The target, a polymerase beta nucleotidyltransferase domain-containing protein from Bacteroidales: MVGNTSTRLGLTSRHQEIIDRIFSQYPHVEEAIVFGSRAKGNHKPGSDIDIAIKGSALTREDICSLAGAFEESLLPFFVDLLAYSSISNPELKAHIDRVGITIYKQ

The starting binder, an antibody Fv: VH: EVQLVESGGGLVQPGRSLRLSCTASGFTFSRYWMDWVRQAPGKGLEWVAEIYTKSNGGHTEYAESVKGRFTISRDDSKSIVYLQMNSLRTEDTALYYCTRTGLGGPFTPYPNAMPVWGKGTTVTVSS VL: DIQMTQSPSSVSASVGDRVTITCRASQSISSSLNWYQQKPGKAPKLLIYKASNLASGVPSRFSGSGSGTDFTLTISSLQPEDFASYFCQQSHSFRLTFGGGTKVEME

Modelled complex:
Amino acid sequence: MVGNTSTRLGLTSRHQEIIDRIFSQYPHVEEAIVFGSRAKGNHKPGSDIDIAIKGSALTREDICSLAGAFEESLLPFFVDLLAYSSISNPELKAHIDRVGITIYKQ
Amino acid sequence: EVQLVESGGGLVQPGRSLRLSCTASGFTFSRYWMDWVRQAPGKGLEWVAEIYTKSNGGHTEYAESVKGRFTISRDDSKSIVYLQMNSLRTEDTALYYCTRTGLGGPFTPYPNAMPVWGKGTTVTVSS
Amino acid sequence: DIQMTQSPSSVSASVGDRVTITCRASQSISSSLNWYQQKPGKAPKLLIYKASNLASGVPSRFSGSGSGTDFTLTISSLQPEDFASYFCQQSHSFRLTFGGGTKVEME
């Protein structure tokens, strides 16, 4: 499933290995869900990857540290992160619920 | 040179609105979280609001004292962060600073801290 | 919200004195605590991030320690330029909060 999911999102197996390694270092991350153009399948090469993160113990420190870890990584695209529980826009939540693709789960 | 320049402050009556702007230069604005912090005359620092990346769907947070009255937003094409302040009260009188929050990474030292501050813009709410 | 209780609110000290400022969080913030210095009429300046790391250009007489709920900023030998206000700030939760500040003034 994860390998097929990565291919659908335009990610190589090496990209997925990097993503898994980073998220695994953050025990408060319960699930990471790709949304936006990559989840819809209409992204352009090099597009940002939008990820909503779920976790009942997730903190601002976690999001900030994850953003830094992805920035330092060998991924060739920007990883844009947000906490799912903090989303106030109902249209964005509905989009994530409808088209979001889980890329990491504990 | 990294710079943050605030504008839009002034004298307004209670109940009215004001919009602050912060123009950023010298860095890739779209990649940074941006904050507003205020300081009432002779008082300490109070965090007001923060906006993450992605201007039209980005995460925003507000201090309880301003939630429902203030709105933070950003225009990445102009490198500007805004603070729309509605239903102003006398206790909103302060010097308002724009800040850039550091994320981890080789080009963004000081993770989770505010290493860059503007000089601030003064808001006075008085009859 | 996480309440940050900073003490003392002011201290009178002389050049050469050791000055200690404490900051207590109402719940654990791990090490997500920053310290800022502010001189009159100036914007705050980052001194210490993640409880104990000095920002670039900050003299080694400044040090920070602590984790969890109790944090300390120490100036080992006060210099004339260190008379200022000092603020702690937690960045652990989604709503950031500052301590009330400590004014360090000349005795």

The site centers on a helical stretch of the target, from Arg60 to Glu72, and a neighboring strand. Target Arg60 forms a salt bridge with VH Glu50 and lies against VH Trp33, VL Phe94 and VL Leu96, while target Glu61 hydrogen-bonds to the light chain.

Binder residues are marked VH or VL and numbered sequentially along each chain; unmarked residues are the target's. All structures and effects on binding here are computed predictions, not measurements.

## VH Thr108Ser

Q: VH Thr108, in CDR-H3, has no lasting contact with the target. Were the binder to carry serine here, how would it fare against the starting design?

A: It is predicted to do better, and becomes the running best. Serine makes no lasting contact either, so the contacts leave the gain unexplained.

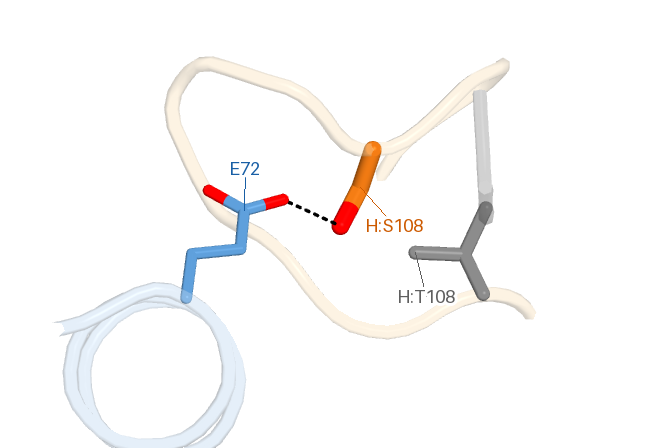
VH Thr108Ser near target Glu72, with the old binder overlaid on the new pose, the old side chain gray, the new one orange and the target blue. Each close-up shows one of several predicted models, with close polar atoms joined by dashes; the text counts only contacts that most of the models share.

## VH Phe107Gly

Q: Neighboring VH Phe107 also has no settled partner. True or false: compared with the running best, VH Phe107Gly changes binding very little.

A: True, as modelled. Glycine is equally unengaged, suggesting that the ring adds little at this stage. The running best stays.

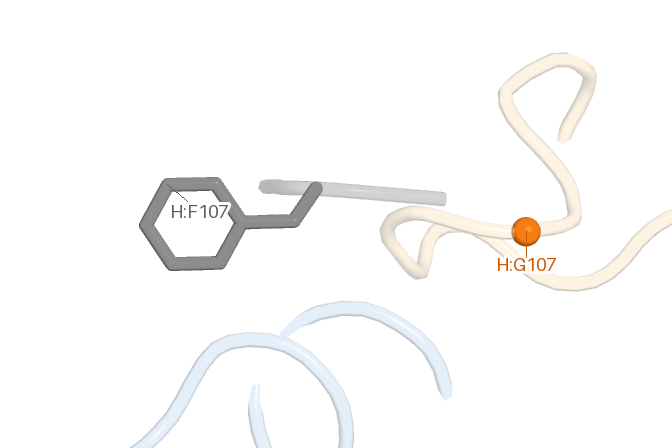
VH Phe107Gly in overlay, with no target residue close enough to draw.

## VH Trp33Met and VH Phe107Asn

Q: VH Trp33, in CDR-H1, rests against Arg60, Ile63 and Cys64, while VH Phe107 is unengaged. True or false: this variant binds less tightly than the running best.

A: True; predicted binding is far weaker. Methionine keeps only Cys64, while asparagine meets Glu72 and hydrogen-bonds to it through its own backbone. Losing the broad indole surface against the helix probably outweighs that addition.

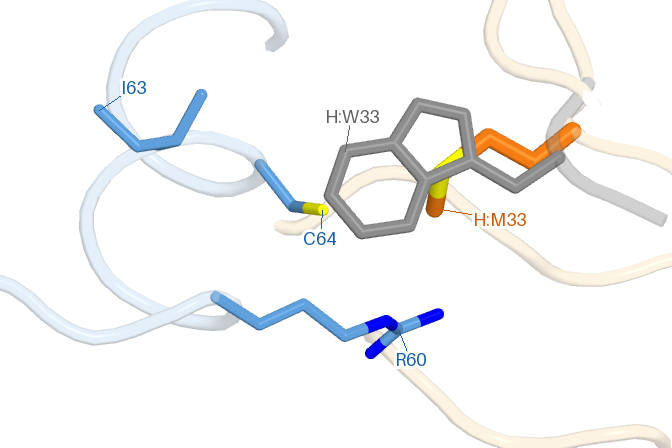
VH Trp33Met with target Arg60, Ile63 and Cys64.

## VH Trp33Tyr and VH Tyr52Leu

Q: VH Trp33 covers Arg60, Ile63 and Cys64, and VH Tyr52, in CDR-H2, grazes the first two. What consequence do these mutations have for binding?

A: Computed binding becomes much weaker. VH Tyr33 reaches only Cys64, VH Leu52 brushes Leu81, and VL His92 loses its backbone hydrogen bond with Glu61. A smaller aromatic ring may be a poor substitute for tryptophan, though either mutation could be responsible.

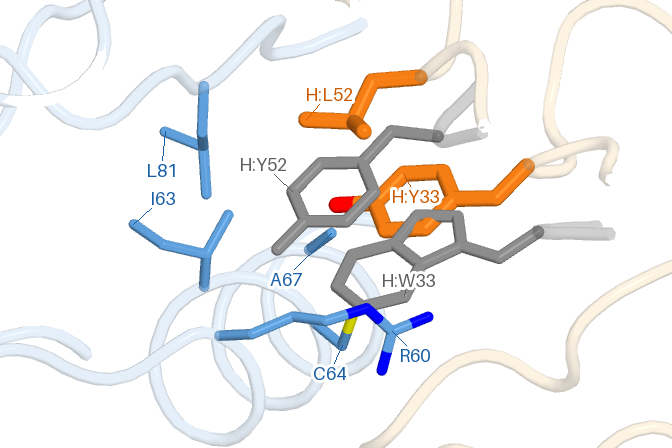
VH Trp33Tyr and VH Tyr52Leu with target Arg60, Ile63, Cys64, Ala67 and Leu81.

## VH Phe107Ile and VL Leu96His

Q: VH Phe107 has no regular partner, and VL Leu96, in CDR-L3, lies against Arg60. How would a binder with both mutations fare?

A: Likely far worse than the running best. The variant cannot be placed on the target with confidence, so its contacts are unknown. One guess is that a polar histidine ring fits poorly beside Arg60.

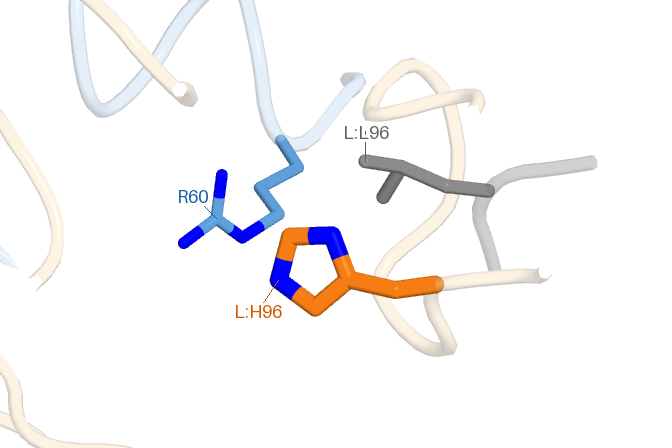
VL Leu96His with target Arg60.

## VH Tyr52Phe and VL Ser30Thr

Q: VH Tyr52 skims Arg60 and Ile63, and VL Ser30, in CDR-L1, skims Glu61. True or false: these mutations change binding very little.

A: False; binding is predicted to deteriorate. Threonine gains a hydrogen bond to Glu61, while phenylalanine keeps only a faint touch on Ile63. The tyrosine hydroxyl may matter, but this pair does not isolate it.

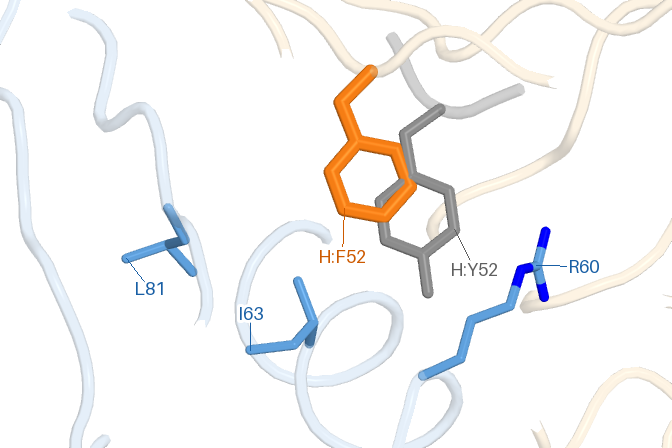
VH Tyr52Phe with target Arg60, Ile63 and Leu81.

## VH Arg31Tyr

Q: VH Arg31, in CDR-H1, leans on Phe78. True or false: the VH Arg31Tyr variant binds less tightly than the running best.

A: True, by prediction. Tyrosine contacts both Phe78 and Glu71, and CDR-H3 picks up Ala69 and Glu61, but the backbone bond between VL His92 and Glu61 goes. Removing a positive charge near acidic Glu71 may cost more than the extra packing returns.

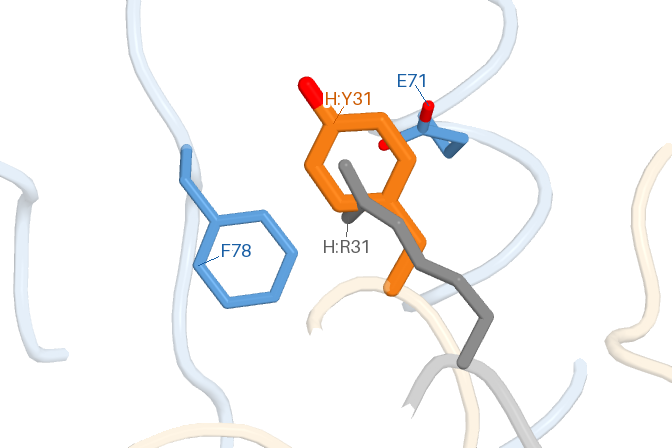
VH Arg31Tyr with target Glu71 and Phe78.

## VH Thr101Ser and VH Pro106Ala

Q: In the running best's CDR-H3, VH Thr101 just reaches Arg60 and VH Pro106 just reaches Glu72. What does trimming both do to binding?

A: Essentially nothing, as computed. Serine still grazes Arg60, and alanine grazes Glu71 and Glu72. Such light contacts seem to tolerate smaller side chains. Neither mutation is kept.

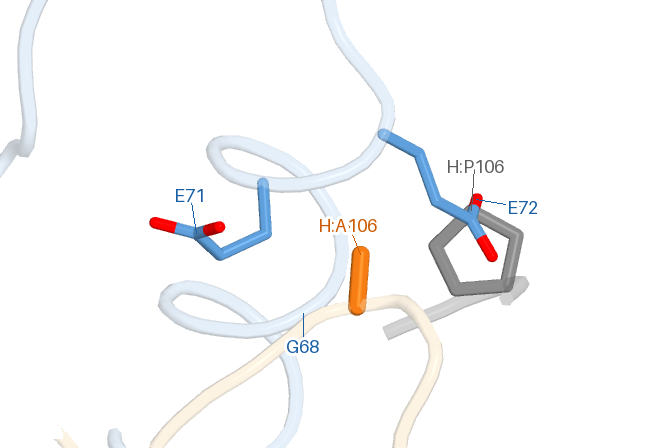
VH Pro106Ala in overlay, with target Gly68, Glu71 and Glu72.

## VH Asn56Tyr and VH Phe107Glu

Q: Neither VH Asn56, in CDR-H2, nor VH Phe107 consistently meets the target. Were the binder to carry these mutations, how would it fare?

A: Likely worse than the running best. Yet tyrosine contacts Phe35, Gly36 and Leu92 and hydrogen-bonds to the Ser37 backbone, and VH Leu103 gains a backbone bond with Gly68. The contacts do not explain the decline, though the unpartnered glutamate might be repelled by Glu71 and Glu72.

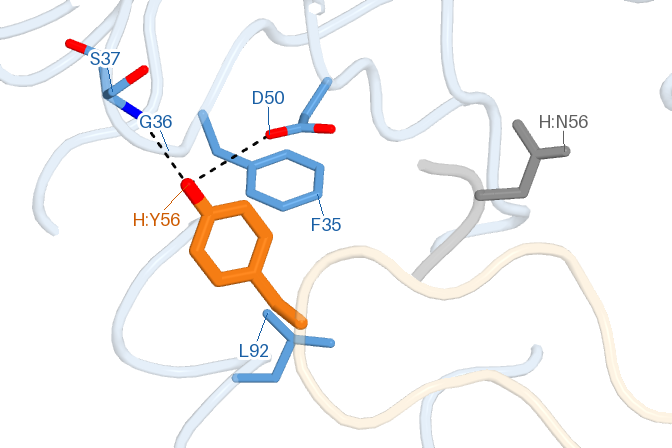
VH Asn56Tyr in overlay, with target Phe35, Gly36, Ser37, Asp50 and Leu92.

## VH Gly104Ser and VL Ser93Asn

Q: VH Gly104, in CDR-H3, lightly touches Cys64 and Gly68, and VL Ser93, in CDR-L3, brushes Arg60. True or false: this pair hardly changes binding.

A: False; modelled binding deteriorates. VL Asn93 still brushes Arg60, but VH Ser104 loses touch with the helix. Glycine, lacking a side chain, may let the loop approach more closely.

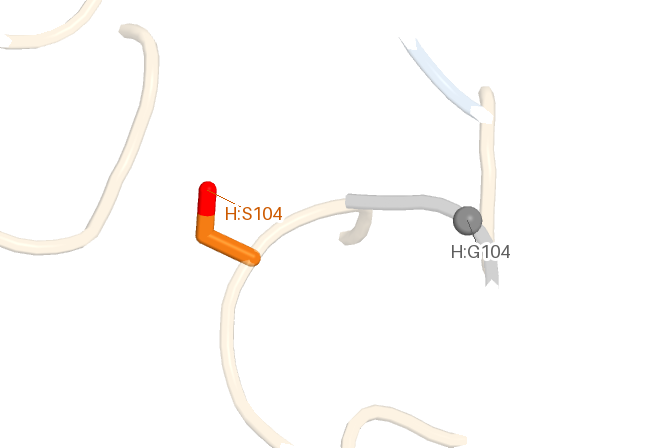
VH Gly104Ser in overlay, with no target residue near enough to show.

## VH Gly57Thr and VL Ser30Arg

Q: VH Gly57, in CDR-H2, has a glancing contact with Leu82, as VL Ser30 does with Glu61. True or false: this variant binds less tightly than the running best.

A: False; it is predicted to bind more tightly, and becomes the running best. Arginine forms a salt bridge with Asp62 and a hydrogen bond to His28. Threonine settles against Leu92, and VH Ser55 against Asp80. Both mutations extend the interface, so either could supply the gain.

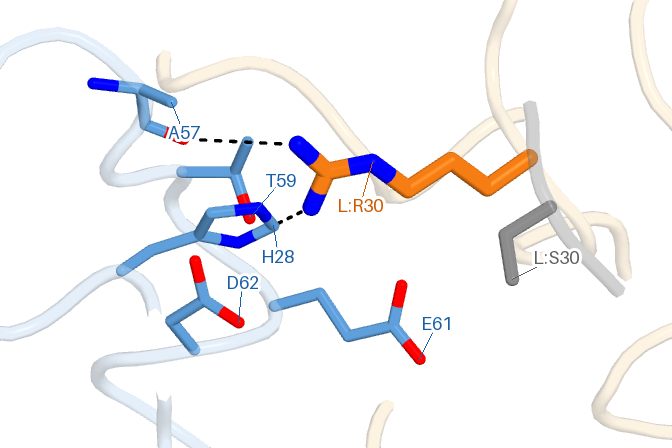
VL Ser30Arg with target His28, Ala57, Thr59, Glu61 and Asp62.

## VH Asn56Val and VL Ser32Tyr

Q: VH Asn56 now grazes Asp50, and VL Ser32, in CDR-L1, hydrogen-bonds to Glu61. What consequence does this pair have?

A: Predicted binding becomes weaker. Valine finds no partner, tyrosine lies against Glu61 without the hydrogen bond, and VL Arg30 loses its salt bridge with Asp62. The bulky ring plausibly disturbs a polar patch that suits serine.

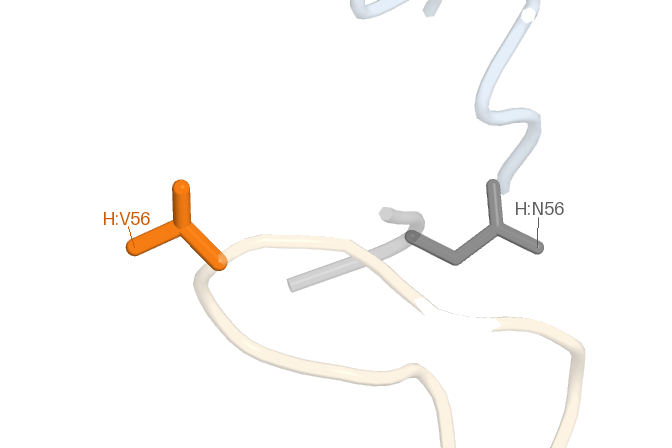
VH Asn56Val in overlay, with no target residue within drawing range.

## VH Glu50Gly and VL His92Asn

Q: VH Glu50, in CDR-H2, pairs with the charge of Arg60. VL His92, in CDR-L3, rests on Thr59 and bonds backbone to backbone with Arg60. How would the binder fare with both replaced?

A: Likely on par with the running best, which stays. Asparagine preserves the histidine's contacts, but the salt bridge disappears, along with VL Ser91's bond to Arg60 and some packing at Phe78 and Asp80. New contacts may compensate: VH Thr57 meets Leu82, and VH Gly58 hydrogen-bonds to Ser88.

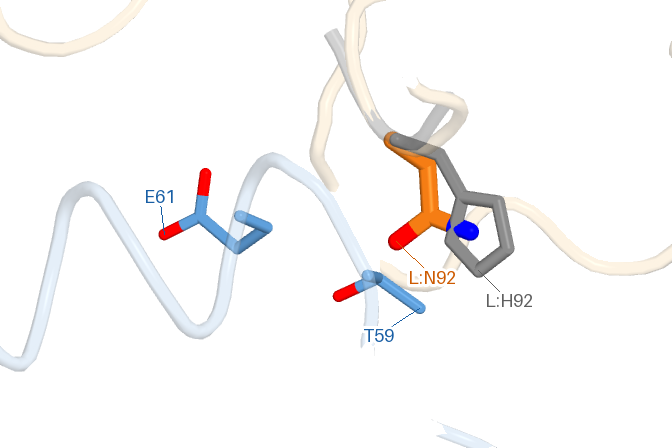
VL His92Asn with target Thr59 and Glu61.

## VH Thr53Arg and VH Asn112Gly

Q: VH Thr53, in CDR-H2, touches Phe78 and hydrogen-bonds to Asp80. VH Asn112, in CDR-H3, touches Cys64 and hydrogen-bonds to Arg60. True or false: these mutations change binding very little.

A: False; computed binding improves, giving a new running best. Arginine forms salt bridges with Glu71 and Asp80 and hydrogen-bonds to the Val79 backbone. Glycine holds Arg60 through its own backbone, and VL Ser91 trades its bond with Arg60 for one with Glu61. A long, positive side chain between two acids is an appealing explanation, though the glycine may contribute too.

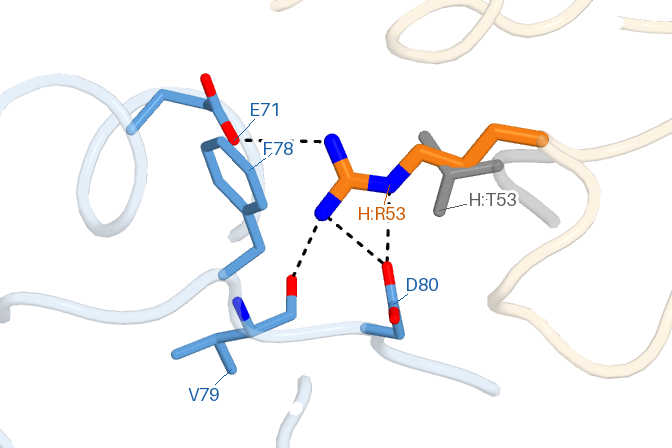
VH Thr53Arg with target Glu71, Phe78, Val79 and Asp80.

## VH Asn56Lys and VL Arg30Leu

Q: VH Asn56 is unengaged, while VL Arg30 now lies against His28 and hydrogen-bonds to the Ala57 backbone. True or false: this variant binds less tightly than the running best.

A: False; predicted binding is roughly equal, and the running best stays. Lysine skims Ser37 and Asp50, and leucine skims His28. VH Leu103 gains packing at Cys64 and a backbone bond with Gly68, as VH Gly104 loses its own with Cys64. VL Arg30 appears replaceable in this setting.

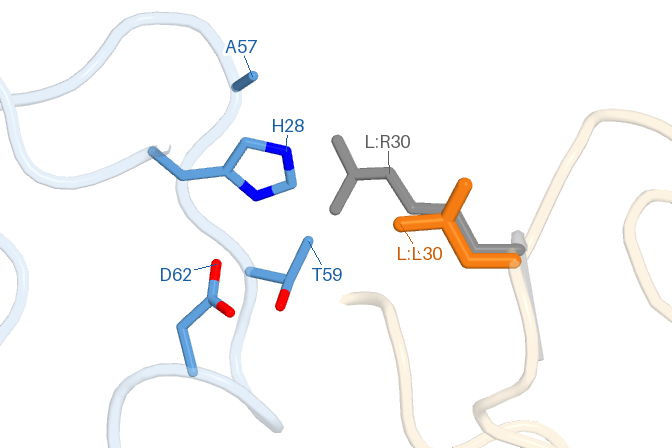
VL Arg30Leu with target His28, Ala57, Thr59 and Asp62.

## VH Leu103Ile and VL Ser93Asp

Q: VH Leu103 brushes Cys64, Ala67 and Gly68, and VL Ser93 brushes Arg60. What do these mutations mean for binding?

A: No real change is expected, and neither is kept. Isoleucine makes a backbone bond with Gly68 while VH Gly104 loses its bond with Cys64, perhaps an even trade. VL Ser91 regains its bond to Arg60, but the aspartate only grazes that residue, despite their opposite charges.

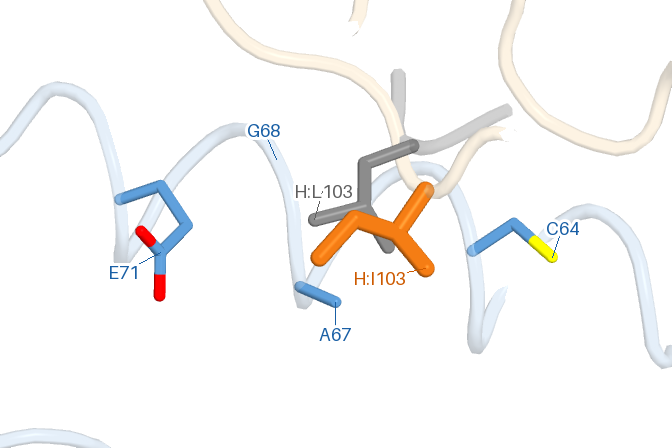
VH Leu103Ile with target Cys64, Ala67, Gly68 and Glu71.

## VH Asn56Lys and VH Ser108Lys

Q: Neither VH Asn56 nor VH Ser108 holds a contact with the target. Were both lysine, how would the binder fare?

A: Likely on par with the running best, which is retained. VH Lys56 stays unpaired and VH Lys108 only just reaches Glu71. Positive charge without a well-placed partner seems to add little.

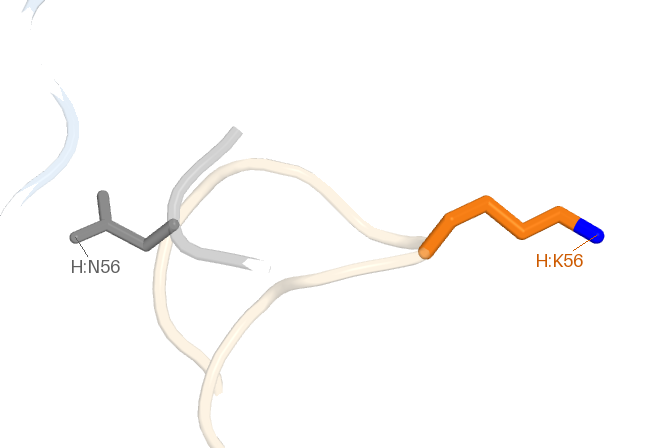
VH Asn56Lys in overlay, with no target residue close enough to appear.

## VH Tyr52Val

Q: VH Tyr52 now sits against Leu82 on the target's strand. True or false: VH Tyr52Val changes binding very little.

A: False; predicted binding deteriorates. Valine makes no lasting contact, and neighboring VH Arg53 loses its bond to the Val79 backbone. Tyrosine probably both covers the strand and helps position the arginine.

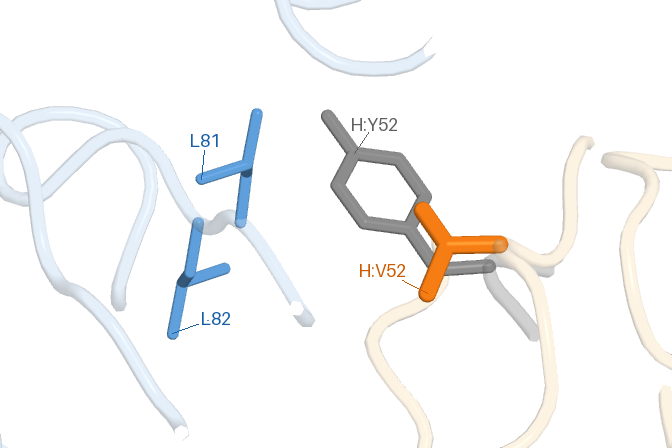
VH Tyr52Val with target Leu81 and Leu82.

## What this target wants

The overall best design carries VH Thr53Arg, VH Gly57Thr, VH Thr108Ser, VH Asn112Gly and VL Ser30Arg. It is predicted to bind far better than the start, with a confidently modelled interface.

Its sequence: VH: EVQLVESGGGLVQPGRSLRLSCTASGFTFSRYWMDWVRQAPGKGLEWVAEIYRKSNTGHTEYAESVKGRFTISRDDSKSIVYLQMNSLRTEDTALYYCTRTGLGGPFSPYPGAMPVWGKGTTVTVSS VL: DIQMTQSPSSVSASVGDRVTITCRASQSIRSSLNWYQQKPGKAPKLLIYKASNLASGVPSRFSGSGSGTDFTLTISSLQPEDFASYFCQQSHSFRLTFGGGTKVEME

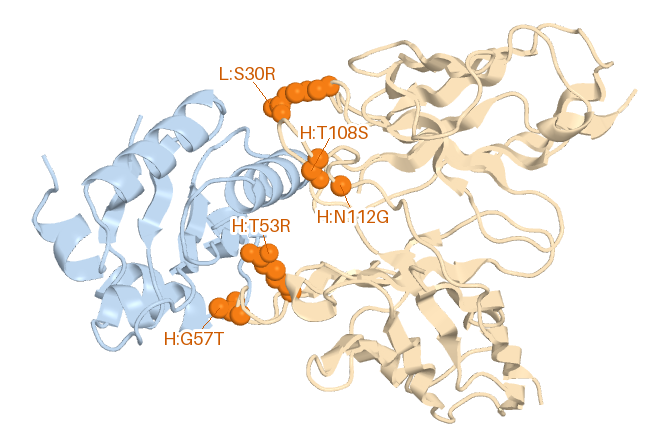
The final complex, with the target pale blue, the binder pale orange and side chains that differ from the start as orange spheres.

The predictions favor a binder that surrounds target Arg60 and its helix with large hydrophobic side chains: VH Trp33, VL Phe94 and VL Leu96. Every variant replacing the tryptophan or leucine fares far worse, though each includes a second mutation, and the phenylalanine is untested. Backbone bonds from VH Gly112 and VL His92 also hold Arg60, while its salt bridge with VH Glu50 appears expendable when other contacts form.

Around target Glu71 and Asp80, the predictions favor arginines that reach a partner: VH Arg31 and VH Arg53 both form salt bridges in the final design. They also favor VH Tyr52 against the strand and, more tentatively, the small hydroxyl of VL Ser32 beside Glu61 and the compact VH Gly104 against the helix.

The changes they discourage are shrinking VH Trp33 or VH Tyr52, swapping VH Arg31 for tyrosine and, judging from paired mutations, putting a polar ring at VL 96, bulk at VL 32 or an acid at VH 107. Extra contacts alone do not guarantee better predicted binding, so keep the core intact while extending the edges.